# Mutating a nanobody against a Lactococcus immunity protein

An arginine on one of the target's helices sat where two loops of a nanobody met, with an aspartate from CDR1 and part of CDR3 against it. The target was the Immunity protein 30 domain-containing protein from Lactococcus hodotermopsidis, possibly just one domain of it, and the binder was a 114-residue VHH.

Target sequence: MVSNMGKLLEEIKHSLENERDFNKTVNILKPLDEEVLREALICLAIDSQNMNYYFLILQLIQENETWTHHLTASRLLSVSLVSFEGAENIALNHLRRAIELDNDNVELKL

Starting nanobody: QVQLQESGGGLVQAGGSLRLSCAASGSTFTGQDWGWYRQAPGKQREFVAISLPRGTAEAGSVKGRFTISRDNAKNTVYLQMNSLEPEDTAVYYCNVHYGPAQYWGQGTQVTVSA

The predicted pose of the binder on its target:
Amino acid sequence: MVSNMGKLLEEIKHSLENERDFNKTVNILKPLDEEVLREALICLAIDSQNMNYYFLILQLIQENETWTHHLTASRLLSVSLVSFEGAENIALNHLRRAIELDNDNVELKL
Amino acid sequence: QVQLQESGGGLVQAGGSLRLSCAASGSTFTGQDWGWYRQAPGKQREFVAISLPRGTAEAGSVKGRFTISRDNAKNTVYLQMNSLEPEDTAVYYCNVHYGPAQYWGQGTQVTVSA
């Protein structure tokens, strides 16, 4: 599969870190498929250790709460940002919420 | 039953290299996220590296020295560890994410002597 991931990462990083425009960054993220969104946020957060990448997915959850966004938030905290105090507990809360939201997916289990 | 088995650890002098392997059985994890973590005695487990379907990333403390790679045909992920330092001494664990589930290996000891 051919991907513009590198260009996308540069666009997101520039918007959030250089321009410091949180809302513009949220708008860049909204149309992304969840898999692409997750990979981008994981990579950028690993590189920067910037909690704003977690706050971006929180904003997406606030605007459209889906079980897939909660899974993305959980993985971001458990992988990229695991060194931050409380990250593991918050990641578990996201997993629990994802399970609650997934009315049709009995395969989501802890 | 999914099992992850790390191998390749051992004792090495500072400046040396090791290559860790993590082989999965019980399921195929092509297209999933594979990670390496490490834990020294008395310390919290910390992130080392991740292989994603579209790329890889490493923790800042190992970037440039450690490289993660995967072989989907062998259902295996590797961690090439170069320029090892005594601070790299730890038990190294691999994991894989599959949806909400995480699977962990039992760990392999890496000891770097001064």

All structures and effects on binding described here were computed predictions, and none was measured.

That arginine, target R75, formed a salt bridge with binder D33 and hydrogen bonds with binder H97 and the G99 backbone. CDR2 lay against the helix carrying target E35, E39, I42 and I46. From the nanobody's framework, F47 covered target I46 and V79, while K63 paired with target D47.

Every mutation was in the binder. Each variant was built on, and compared with, the best design up to that point, which I call the reference.

## P100V

The predicted call on P100V was better. In CDR3, the proline had rested against target L95 and L108, and valine kept the same partners, so the contacts alone did not explain the gain. Valine may have fitted these leucines better, or removing the proline ring may have relaxed the loop. P100V was carried forward.

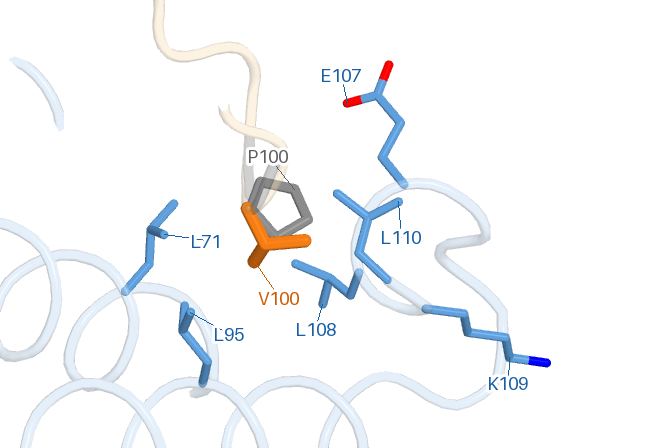
P100V near target L95 and L108, with the old side chain in gray, the new one in orange and target residues in blue. Each close-up shows one of several predicted models, with close polar atoms joined by dashes; the text goes by what most predictions agree on, which may be fewer bonds.

## L52I/E58D

The L52I/E58D variant was predicted to bind far less tightly than the reference. In CDR2, L52 had leaned on target E39, while E58 had only grazed target I46. The mutated nanobody could not be placed reliably, leaving no new contacts to interpret. Both mutations look conservative, but isoleucine branches closer to the backbone and aspartate has a shorter reach, so either could have disturbed the loop. Neither was kept.

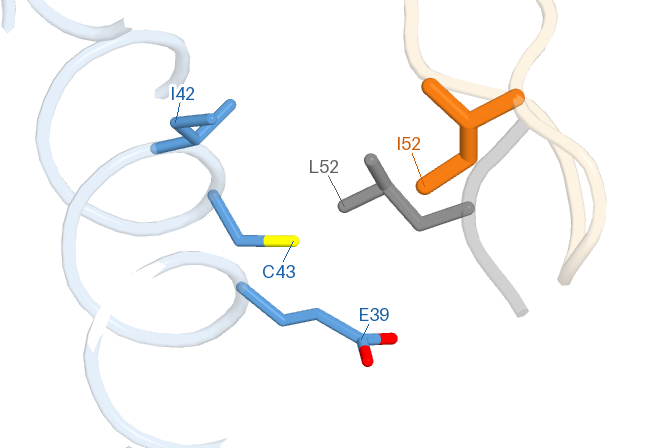
L52I beside target E39, I42 and C43.

## D33R

In the model, D33R appeared to compromise binding severely. The CDR1 aspartate had formed a salt bridge with target R75, and with arginine in its place no trustworthy complex emerged. The likely cause was that an attractive pair had become two neighbouring positive charges. The reference kept D33.

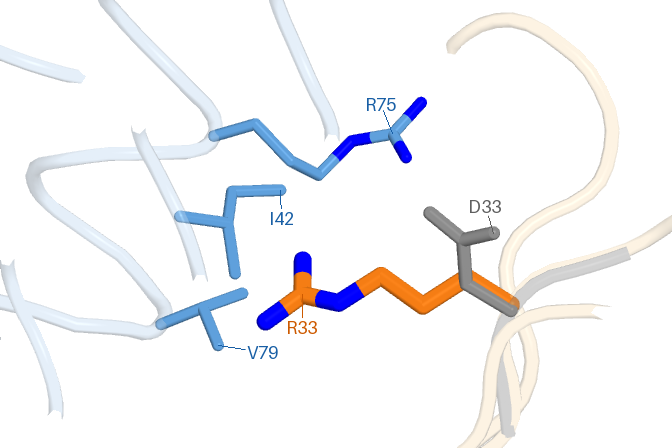
D33R laid onto the earlier design's pose, with target I42, R75 and V79.

## R54Q

R54Q was computed to be a strongly affinity-reducing change. This CDR2 arginine had touched target M5 and E39, formed salt bridges with target E35 and E39, and made a backbone hydrogen bond to the latter. The glutamine variant had no dependable binding mode. A neutral, polar side chain may have offered neither the charge pairing nor enough nonpolar contact to hold this version of the loop. The mutation was dropped.

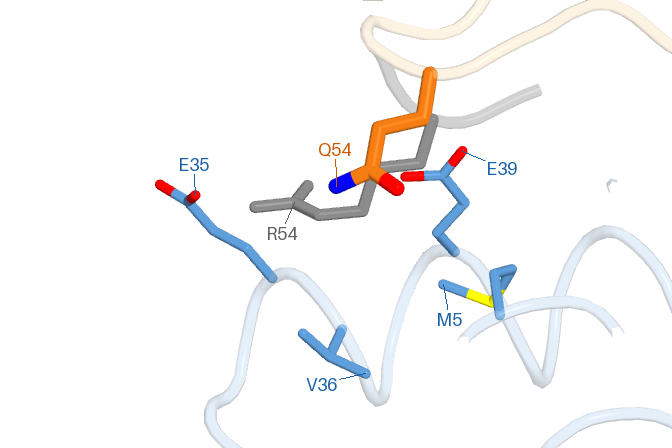
R54Q with target M5, E35, V36 and E39.

## L52M/H97L

For L52M/H97L, the computed call was better. In CDR2, methionine retained the leucine's contact with target E39 and also reached target I42, as might suit a longer, flexible side chain. In CDR3, leucine gave up the histidine's hydrogen bond to target R75 but still lay against that residue, whose aliphatic stem can accept a nonpolar neighbour.

The pair could evidently do without that hydrogen bond, although the gain could not be assigned to either mutation. Both joined P100V in the reference.

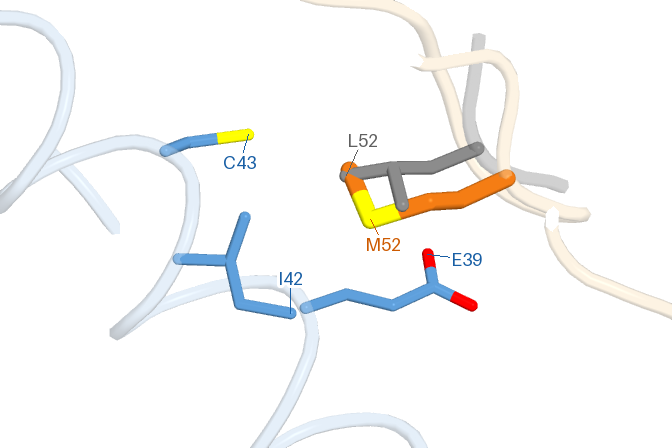
L52M next to target E39, I42 and C43.

## V100L

The modelled complex with the V100L variant was about as tight as the reference complex. Valine in CDR3 had contacted target L95, I99, N105 and V106. Leucine kept target L95 and I99 and exchanged the others for W67, L71, A98 and D102. This largely hydrophobic patch seemed to accept either aliphatic residue, and touching more of it brought no advantage. V100 stayed.

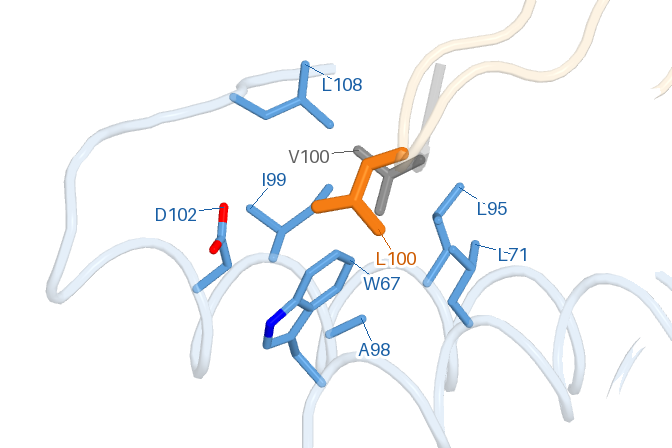
V100L among target W67, L71, L95, A98, I99 and D102.

## G55L

According to the prediction, G55L boosted binding greatly. The CDR2 glycine had only brushed target E39. Leucine settled against target M5, L9, E39 and C43, and the position gained a backbone hydrogen bond to E39.

Methionine, leucine and cysteine make a nonpolar surface that glycine has no side chain to cover. Burying it probably supplied much of the gain, perhaps helped by a less flexible backbone. G55L became part of the reference.

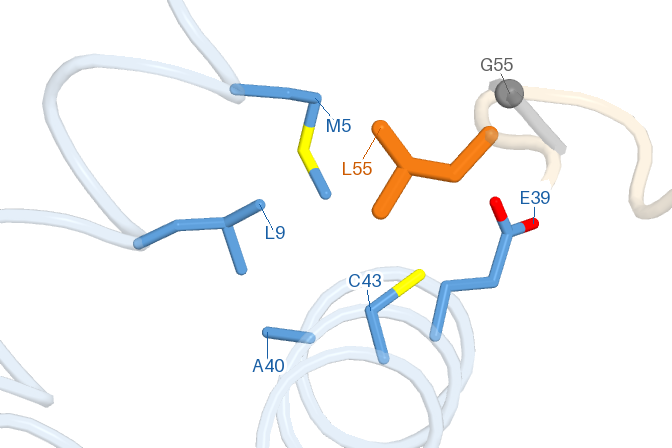
G55L with target M5, L9, E39 and C43.

## G31R/R54L

For the modelled complex, G31R/R54L was an affinity-neutral change. G31 in CDR1 had lacked a consistent partner, and arginine there formed a salt bridge with target E35. In CDR2, R54L lost the salt bridge to target E39 and the contact with target M5, but lay along target E35, V36 and E39 with the backbone hydrogen bond intact. A gain might have cancelled a loss, or both mutations might have mattered little. The pair was not retained.

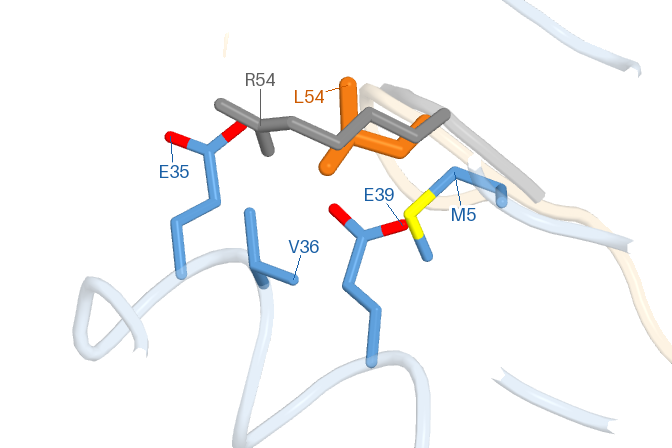
R54L, from the double mutant, near target E35, V36 and E39.

## G99M/V100S

The predicted verdict on G99M/V100S was far worse. In CDR3, methionine preserved the glycine's backbone hydrogen bond to target R75 and added contacts with target W67 and E107. Serine hydrogen-bonded to the backbone at target E107 and K109 and still touched target L108, but lost the valine's contacts with target L95 and I99.

New hydrogen bonds often repay lost hydrophobic burial poorly, because they replace bonds to water. That may have happened here, though the loop might also have needed the glycine's flexibility. Both mutations were discarded.

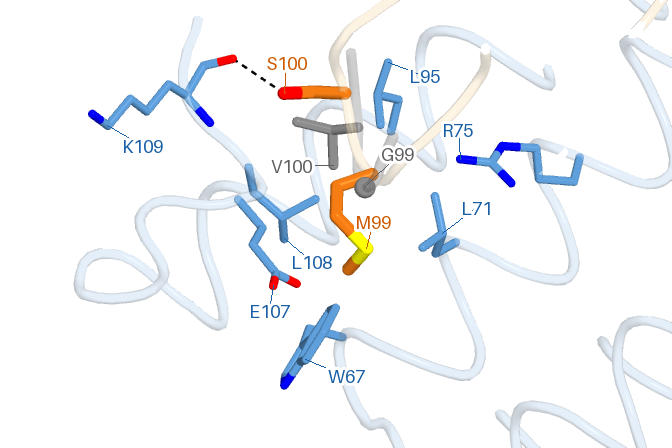
G99M/V100S with target W67, R75, L95, E107, L108 and K109.

## R54L

With R54L alone, the nanobody was expected to bind about as tightly as the reference. Leucine kept the arginine's contacts with target M5, V36 and E39, along with the backbone hydrogen bond, and added target E35. The salt bridge to target E39 disappeared at no apparent net cost, which also suggested that G31R had added little.

The contrast with R54Q could reflect leucine's better nonpolar contact. However, binder L55 was now present and may have steadied the loop, so the two were not directly comparable. R54 remained.

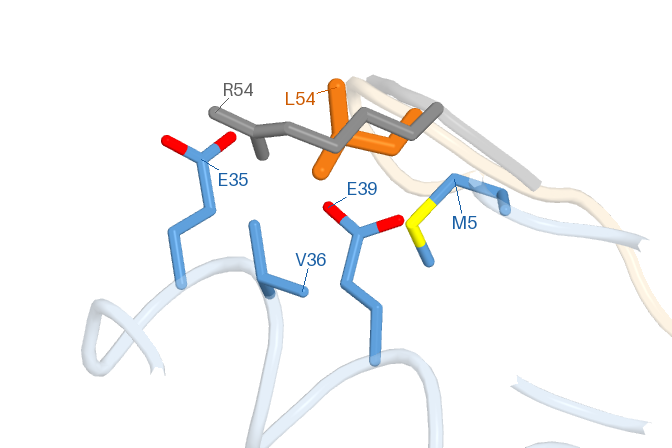
R54L alongside target M5, E35, V36 and E39.

## Y98M

In the calculation, Y98M appeared to be neutral. The CDR3 tyrosine had made only glancing contact with target R75 and L110, and methionine was similarly peripheral, skimming target R75 and E107. There was probably little interaction to lose, and the reference was unchanged.

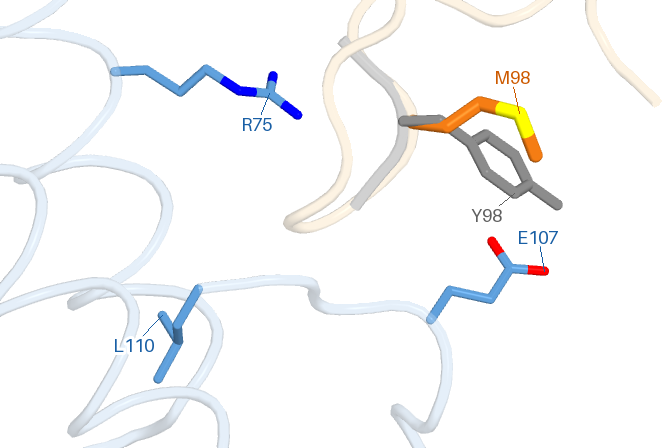
Y98M near target R75, E107 and L110.

## A57M

For the bound nanobody, A57M brought a large reduction in predicted affinity. The CDR2 alanine had sat against target I46. Methionine kept that contact and reached target C43, but binder R54 lost its contact with target M5. Since binder L55 already occupied the surface by target C43, the added bulk may have crowded the loop out of position. Alanine was retained.

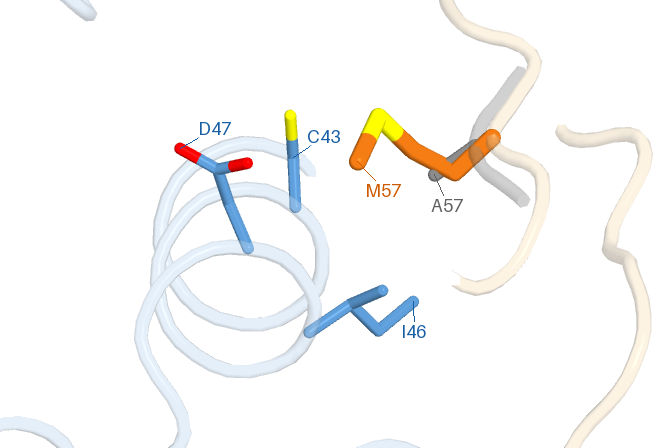
A57M beside target C43, I46 and D47.

## Y98R

The model's call on Y98R was no real difference. Arginine lost the tyrosine's faint contact with target L110 and stayed on the fringe of target R75. An added positive charge was tolerated here, unlike at binder position 33, presumably because this side chain hardly engaged the target. Y98 stayed in place.

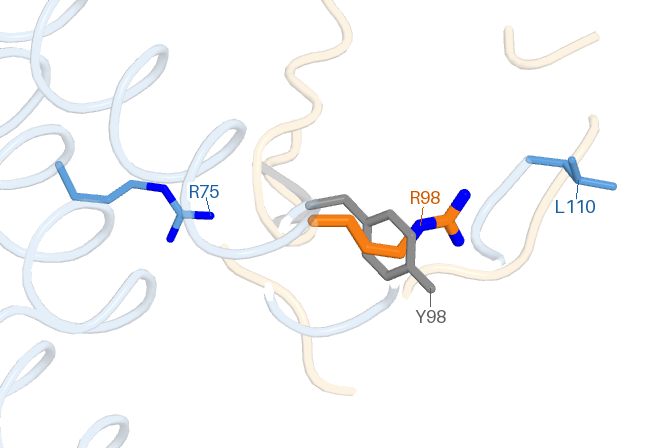
Y98R with target R75 and L110.

## L55F

The complex with the L55F variant was predicted to be less tight than the reference complex. Phenylalanine met the same target residues as leucine, M5, L9, E39 and C43, and kept the backbone hydrogen bond, so the contacts did not explain the loss. A rigid, flat ring may have matched this surface less well than a branched aliphatic chain. L55 was kept.

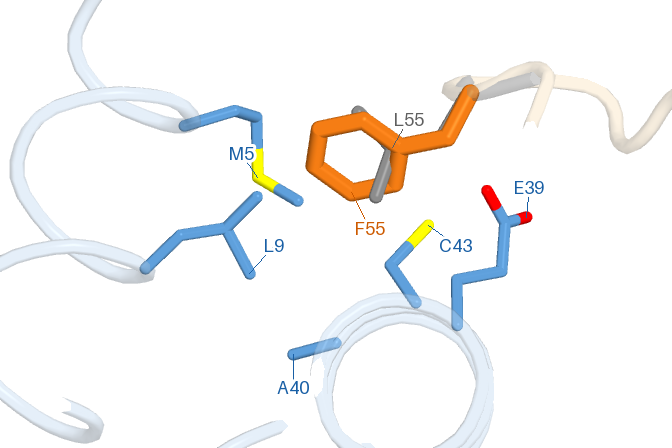
L55F among target M5, L9, E39 and C43.

## D33L

Going by the prediction, D33L badly compromised binding. The salt bridge to target R75 vanished, leucine touched target V79 instead, and the nanobody adopted a different pose. Leucine introduces no charge repulsion, so this suggested that the acid itself helped orient the binder. The variant was set aside.

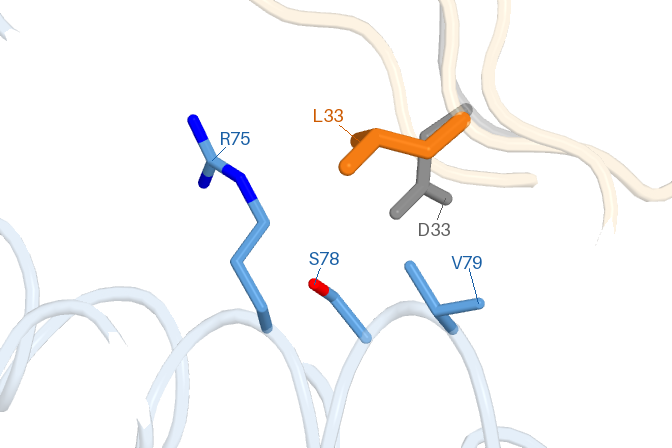
D33L with the old binder laid onto the new pose, showing target R75, S78 and V79.

## P53R

P53R was an affinity-neutral change in the computed complex. The CDR2 proline had scarcely met target E39, whereas arginine made a backbone hydrogen bond to it and a salt bridge with target E35. As with G31R/R54L, a new bridge to that glutamate came without benefit, perhaps because desolvating and ordering an arginine cost as much as the pairing returned. It was not carried forward.

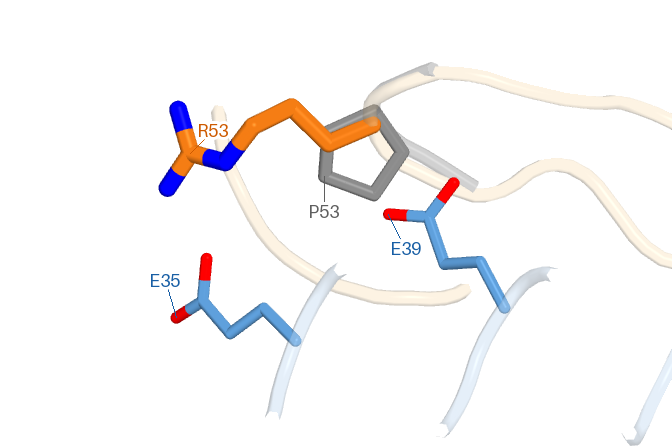
P53R next to target E35 and E39.

## D33E

For D33E, the predicted call was worse. Glutamate still formed the salt bridge with target R75, so no missing contact accounted for the drop. Its extra methylene may have made the geometry less favorable. The penalty was smaller than with arginine or leucine, consistent with charge mattering most and length refining the fit. D33 remained.

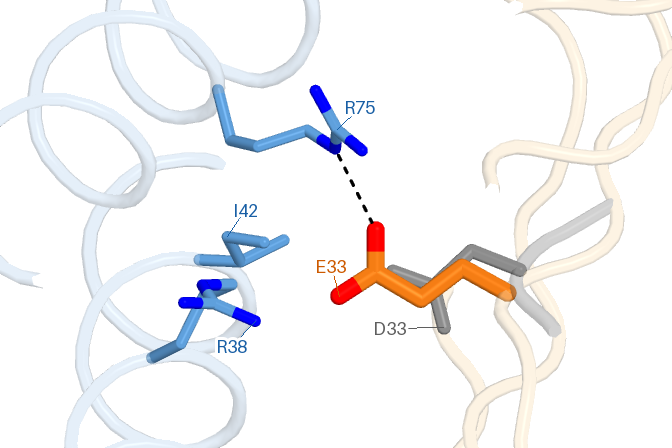
D33E near target R38, I42 and R75.

## M52L/R54W

The M52L/R54W variant was modelled as binding far less tightly than the reference. Leucine, restored at position 52, touched target E39 and I42 just as methionine had. Tryptophan kept the contact and backbone hydrogen bond with target E39 and reached target M1, but lost the salt bridge and the contacts with target M5 and V36. Binder L55 also came away from target L9.

These shifts suggested that the bulky indole had displaced the loop, although a cost from M52L could not be excluded. Neither mutation was adopted.

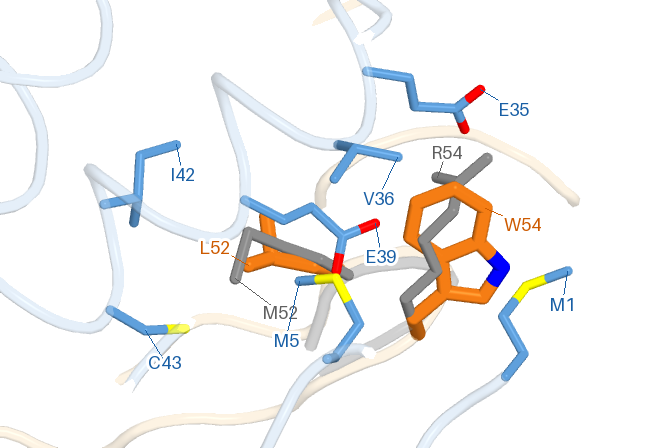
M52L/R54W with target M1, M5, V36, E39 and I42.

## The resulting design and what the target favored

The best design overall was L52M/G55L/H97L/P100V. It had a confidently modelled interface and was predicted to bind far better than the starting nanobody.

Final sequence: QVQLQESGGGLVQAGGSLRLSCAASGSTFTGQDWGWYRQAPGKQREFVAISMPRLTAEAGSVKGRFTISRDNAKNTVYLQMNSLEPEDTAVYYCNVLYGVAQYWGQGTQVTVSA

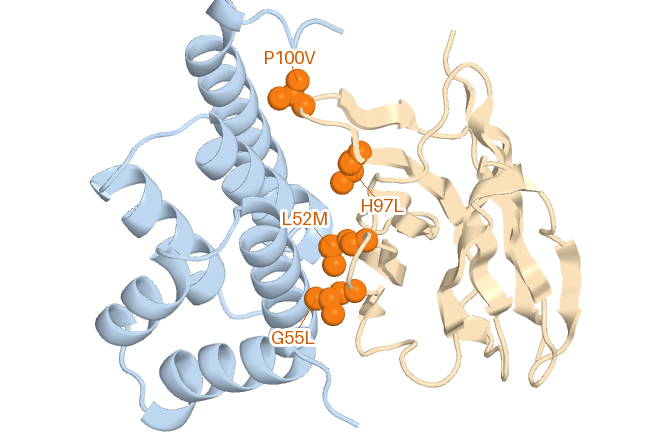
The whole final complex, with the target in pale blue, the binder in pale orange and the side chains of L52M/G55L/H97L/P100V as orange spheres.

The predictions favored a precise charge pair flanked by well-fitted hydrophobic contacts. Aspartate was the preferred residue at binder position 33, opposite target R75, which also met binder L97 and the G99 backbone. The largest gain came from leucine at binder position 55, over target M5, L9 and C43. At binder position 100, either valine or leucine suited the patch around target L95 and I99.

Binder M52 and L97 were favored as a pair, position 57 did better small, and position 54 accepted arginine or leucine with L55 present. The final model also placed binder F47 and I50 on target V79, binder A101 on target L110, and binder R45 and K63 in salt bridges with target E88 and D47, respectively, though these positions were never varied.

Extra salt bridges to target E35 and mutations at binder position 98 offered no predicted gain. The models disfavored removing or lengthening the binder's acid at 33, phenylalanine at 55, methionine at 57 and, at least before L55 was added, glutamine at 54. They also disfavored the pairs L52I/E58D, G99M/V100S and M52L/R54W. Overall, they favored keeping the aspartate on the target's arginine and covering its nonpolar patches with medium-sized aliphatic side chains, without overfilling CDR2.